# Substitutions in a minibinder against a peptidyl-prolyl cis-trans isomerase

The target is a peptidyl-prolyl cis-trans isomerase.

Target sequence: MSVGIIAADSKITMHFALKIDDEQIVDSTFERSPVNFVLGDGNLLPGFEEYLLGLATGDHKTFSVPPEKAFGQPNPQNMQEMKRNSFPVDMPVAPGLMVSFADAQGAELPGVISKVEGDWVTVDFNHPLAGKTLQFEVQILEVQNAD

Starting binder sequence: MSNFLAEILAGAILYKEMEKPIQEVLKKNNLKPKKPKPMSLKEFIKMFNKFIKKLAKEYGGIKFQ

Folding the sequences together gives this model.
Amino acid sequence: MSVGIIAADSKITMHFALKIDDEQIVDSTFERSPVNFVLGDGNLLPGFEEYLLGLATGDHKTFSVPPEKAFGQPNPQNMQEMKRNSFPVDMPVAPGLMVSFADAQGAELPGVISKVEGDWVTVDFNHPLAGKTLQFEVQILEVQNAD
Amino acid sequence: MSNFLAEILAGAILYKEMEKPIQEVLKKNNLKPKKPKPMSLKEFIKMFNKFIKKLAKEYGGIKFQ
């Protein structure tokens, strides 16, 4: 029997996809080459590695990863009120617009326009995956165990 | 090497650790909007993670685990 079971230190070859609740794809290998790694080598977050334990060659699973194991919940303190006139006049400021913002050193933090009311624009600077349940799809192609 | 998944998920750890430094940047209210380009969710995440990594270097003592 050559079917391996994933355990600590297993060498794994797999396809994966990471999707948001409504199946927006964040990343996927299914249209390209699979990945190779060893459990515990730092290529995958430990909370995600838990889902792989006990899987075998040929398994194709999708896991629902809650925000607390991923990017956490959004924080209201990351919402900023900004004056509309601080935005370029030709910018189409509307809810859902993704805008980059420069700090004093020119580094860019992206935010999403949440609301536009009168002279005020609310910008959401939470991580775009905060508050999201992530779908972690895996297809195990090969498992190699030292023992 | 397809390390994007590892980069996204390592960014999750750093993001949680950088919550207060990020809020300090926001409280300064120094951020200036730049003209938008169309930006995919993947590009948005990469830009966010790049900013957090830069901020973590400035604050020192933040672990990259």

All structures and binding effects described here are computed predictions, and none has been measured.

## K32R

Each variant is compared with the template, the best design so far, which at first is the starting binder. Its loop residue K32 forms a backbone-to-backbone hydrogen bond with target A102. In the computational screen, K32R is predicted to leave binding about the same.

Arginine keeps both the positive charge and the hydrogen bond, which needs no particular side chain. The template stays.

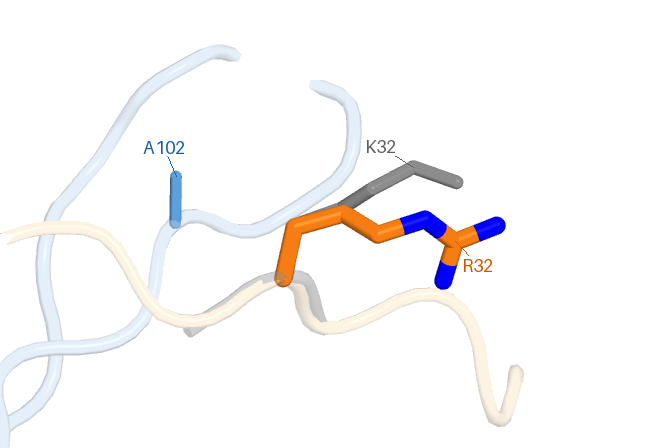
K32R beside target A102, with the old side chain in gray, the new one in orange and the target in blue. Throughout, dashed lines are the polar contacts of just the one model drawn; the text counts only contacts that most of the models share.

## M47I

M47, in the binder's second helix, rests against target S100, E108 and P110. Variant M47I, modelled against the target, shows no real change in affinity.

The shorter, branched isoleucine gives up S100 but still reaches E108 and P110, which may be enough at this position. The template keeps methionine.

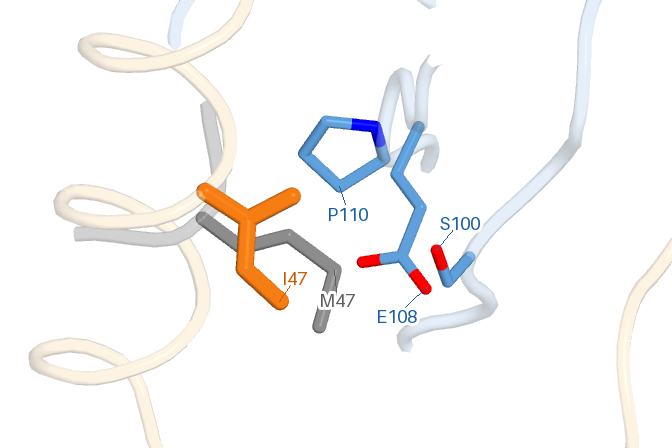
M47I with target S100, E108 and P110.

## F48M

Binder F48, also in the second helix, lies against target L109, P110 and the loop from F125 to P128. For the F48M variant, predicted affinity holds steady.

Methionine retains only P110, H127 and P128, while binder Y15 gains hydrogen bonds to target N78 and the F125 backbone. These may offset the lost packing, and the aromatic ring appears dispensable. The substitution is not kept.

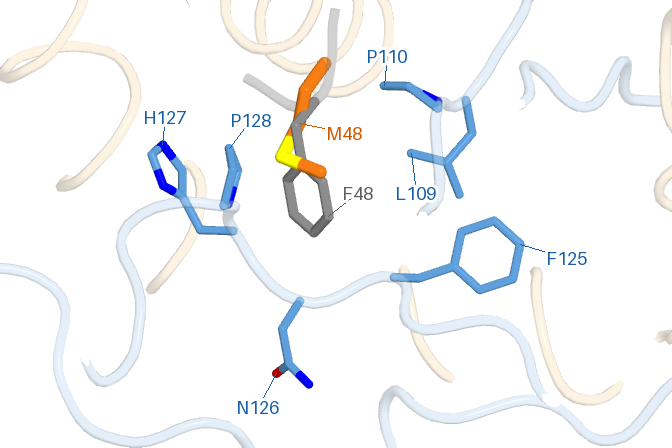
F48M with target L109, P110 and F125 through P128.

## I8K/F48W

Binder I8, in the first helix, contacts target F71, and binder F48 covers the patch just described. Against the template, I8K/F48W loses on predicted affinity.

K8 lies against target D27 instead of F71. W48 hydrogen-bonds to the target's N126 backbone but loses L109 and F125. Either the loss of a hydrophobic contact at position 8 or the bulkier ring at 48 could be responsible, and both are dropped.

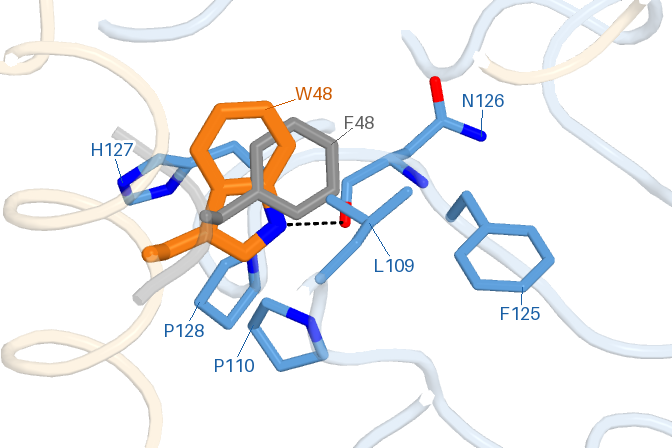
F48W with target L109, P110 and F125 through P128.

## L26S/N49T

L26, late in the binder's first helix, touches target N78 and F125, while N49 in the second helix hydrogen-bonds to target H127. The computed binding outcome for L26S/N49T, relative to the template, is a wash.

S26 stays near F125 and meets target Q80, while T49 has no stable partner. Neither leucine's bulk nor asparagine's hydrogen bond seems essential. The template is unchanged.

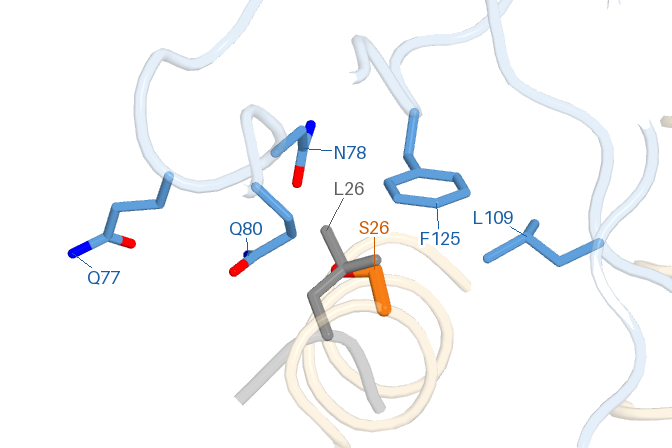
L26S with target Q77, N78, Q80, L109 and F125.

## N3T/P33Q

Binder N3 has no lasting contact with the target, whereas P33, in the loop between the helices, sits against target F87 and F101. With N3T/P33Q in place, the target is predicted to be engaged less well than by the template.

T3 also makes no lasting contact, and Q33 loses F101. Proline suits aromatic neighbors and stiffens a loop, so its removal is the likelier cause, although it is not tested alone. Neither substitution is kept.

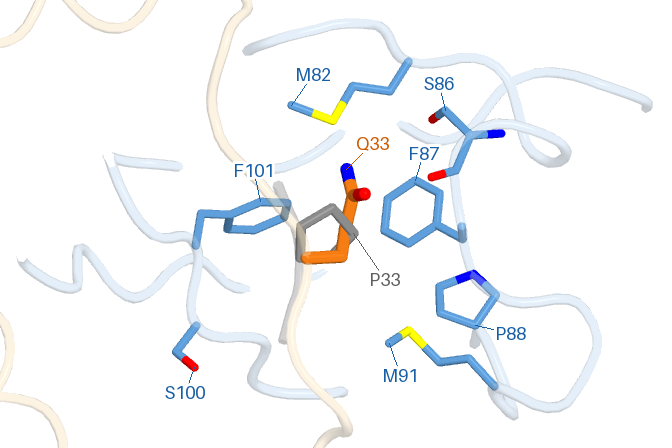
P33Q with nearby target residues, including F87, M91 and F101.

## F51Y

F51, in the binder's second helix, lies along target A107, E108 and L109. In the screen, F51Y is predicted to leave binding essentially unchanged.

Tyrosine preserves those contacts and adds a hydrogen bond to target D103. The new bond may only repay the cost of taking the polar groups out of water. The template keeps phenylalanine.

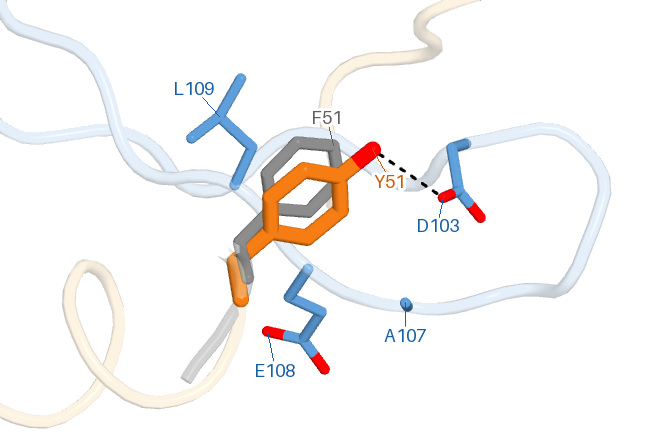
F51Y with target D103, A107, E108 and L109.

## K28S

K28, in the binder's first helix, has no stable partner on the target. Variant K28S shows no appreciable change in computed affinity.

Serine finds no partner either, as expected for a position away from the interface. The template stays as it is.

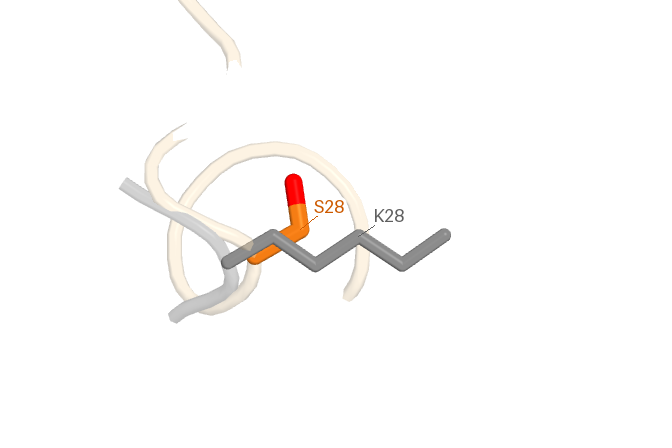
K28S, with no target residue close enough to be drawn.

## I45L

I45, in the binder's second helix, contacts target H127, P128 and L129. For the I45L variant, modelled affinity stays level.

Leucine loses H127 but keeps P128 and L129. An equally large hydrophobic side chain apparently serves about as well, and the template retains isoleucine.

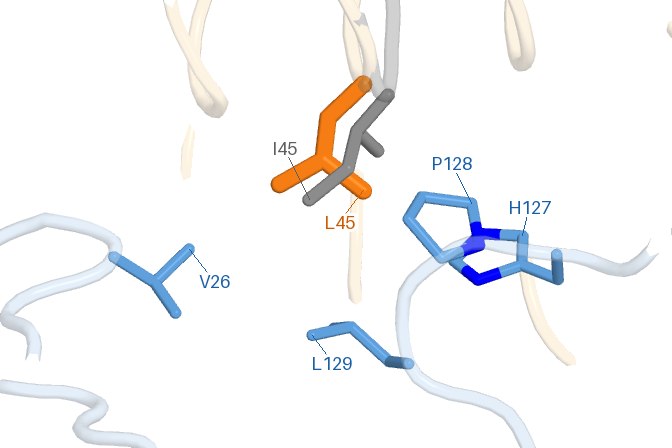
I45L with target V26, H127, P128 and L129.

## I45S/M47V

Binder I45 covers target H127 through L129, and binder M47 reaches target S100, E108 and P110. Against the template, I45S/M47V loses on predicted affinity.

S45 only grazes H127 and P128, and V47 retains just P110. Each position tolerates a replacement of similar size, so lost side-chain volume is a plausible cause, though the two effects cannot be separated. The pair is discarded.

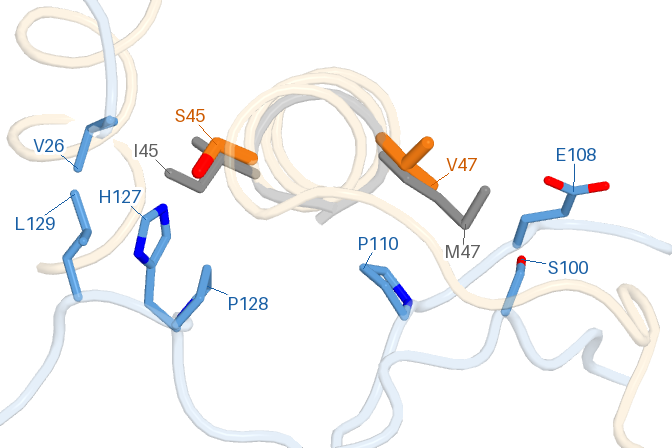
I45S/M47V with target residues including S100, E108, P110 and H127 through L129.

## S2N

S2, ahead of the binder's first helix, brushes target T29, R32 and V35. The predicted binding outcome for S2N is a draw with the template.

Asparagine has only a faint contact with target R32. Both residues are so loosely engaged that the swap probably matters little, and serine stays.

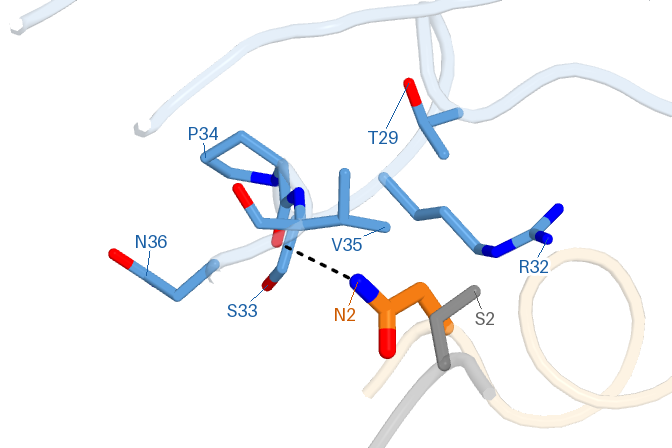
S2N with target T29 and R32 through N36.

## L9E

L9, in the binder's first helix, nestles against target L45 and F48. With L9E in place, the target is predicted to be engaged better than by the template.

Glutamate keeps both contacts and adds a hydrogen bond to the backbone of target L45. Elsewhere, binder L5 gains target F48 and binder Y15 gains target F71. The likely explanation is that glutamate's carbon chain still packs while its carboxylate pairs with an available backbone NH. L9E becomes the template.

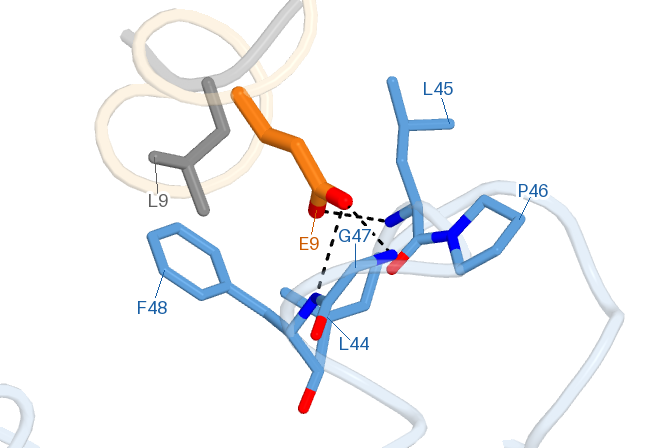
L9E with target L44 through F48.

## K32E/F48Q

Binder K32 holds target A102 through the backbone, and binder F48 lies against target L109, P110 and F125 through P128. In the screen, K32E/F48Q is predicted to strengthen binding over the L9E template.

E32 keeps the backbone bond. Q48 retains the P110 contact and trades the remaining packing for hydrogen bonds to the backbone of target F125 and N126. Binder A12 also gains target H127. An amide suits exposed backbone groups, which makes Q48 an appealing explanation, but the charge reversal at position 32 may contribute too. Both substitutions join L9E in the template.

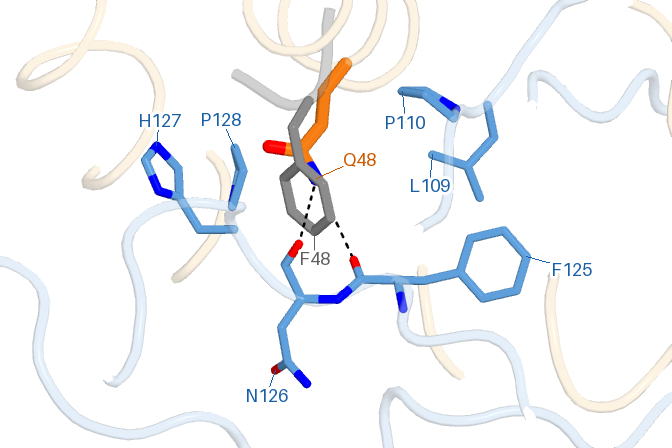
F48Q with target L109, P110 and F125 through P128.

## E9R

In this template, binder E9 touches target L44, L45 and F71 and hydrogen-bonds to the L45 backbone. Variant E9R, modelled against the target, shows a loss in affinity.

Arginine bonds instead to the backbone of target G42 and L44 and loses F71, while binder A12 loses target H127. Arginine donates hydrogen bonds where glutamate accepts them, and its positive charge may also suit this acidic target less well. E9 stays.

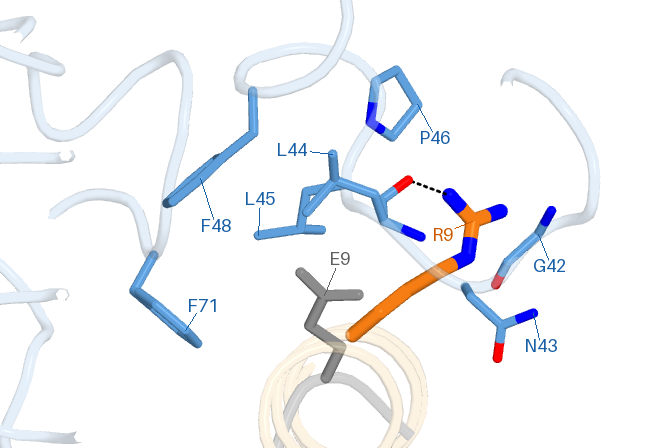
E9R with target G42 through P46, F48 and F71.

## E9L/E32K

These substitutions restore the starting residues at binder E9, which bonds to the target's L45 backbone, and binder E32, which bonds to the A102 backbone. Only F48Q remains. For the E9L/E32K variant, predicted affinity declines.

L9 touches only target L44 and loses the hydrogen bond, whereas K32 keeps its own. This agrees with the earlier gain from L9E alone, although a contribution from position 32 cannot be excluded. The template keeps both glutamates.

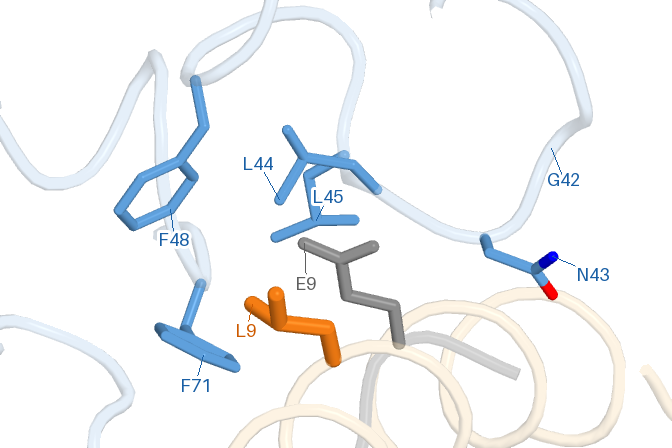
E9L with target G42 through L45, F48 and F71.

## E32K/F44M

Binder E32 pairs with the backbone of target A102, while F44, in the binder's second helix, sits among target M98, P110, G111, V112 and P128. Against the template, E32K/F44M loses heavily on predicted affinity.

K32 again keeps the backbone bond, but M44 holds only M98 and P128, leaving the strand from P110 to V112. A flexible methionine probably cannot fill the space that the broad ring occupies. E32K also appears in the previous variant, where the loss is smaller, so F44M is the main suspect, though it is not isolated. Neither is kept.

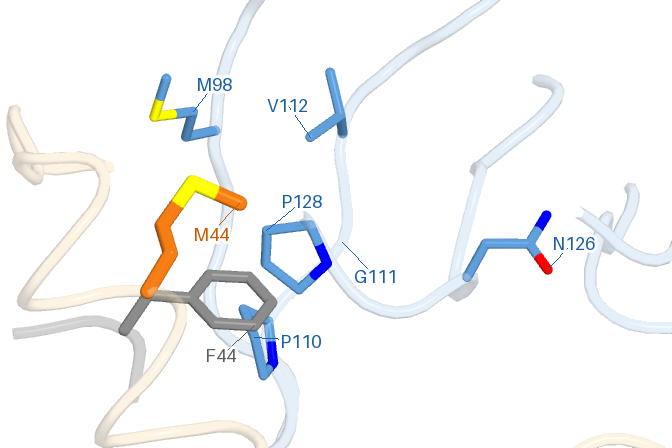
F44M with target M98, P110, G111, V112, N126 and P128.

## The final design

The best design overall is L9E/K32E/F48Q. It is predicted to bind far better than the starting binder, and its modelled interface is a confident one.

Final binder sequence: MSNFLAEIEAGAILYKEMEKPIQEVLKKNNLEPKKPKPMSLKEFIKMQNKFIKKLAKEYGGIKFQ

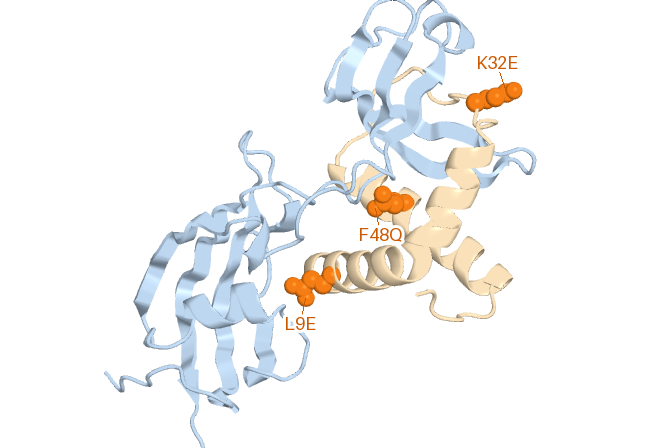
The final complex, with the target in pale blue, the binder in pale orange and the side chains of L9E, K32E and F48Q as orange spheres.

## What this target wants from a binder

The predictions favor hydrophobic anchors combined with polar side chains that reach the target's backbone. The clearest case is glutamate at binder position 9, bonding to target L45, where it outperforms both leucine and arginine. Glutamine at binder position 48, bonding to target F125 and N126, is favored together with glutamate at 32. Their separate contributions are unknown, and the contacts do not explain any preference at 32.

Among the binder's anchors, the predictions favor keeping phenylalanine at 44 against target P110 through V112, proline at 33 against target F87 and F101, and isoleucine at 8 against target F71, although each is changed only as part of a pair. Binder positions 45 and 47 accept sizable hydrophobic residues, and 51 accepts phenylalanine or tyrosine. Positions 2, 26, 28 and 49 tolerate the substitutions tried.

The models argue against arginine at binder position 9, shrinking 45 and 47 together, and the pairs I8K/F48W, N3T/P33Q and especially E32K/F44M. An added hydrogen bond does not guarantee a predicted gain, as F51Y shows. The favored ones here go to the target's backbone while the surrounding anchors stay in place.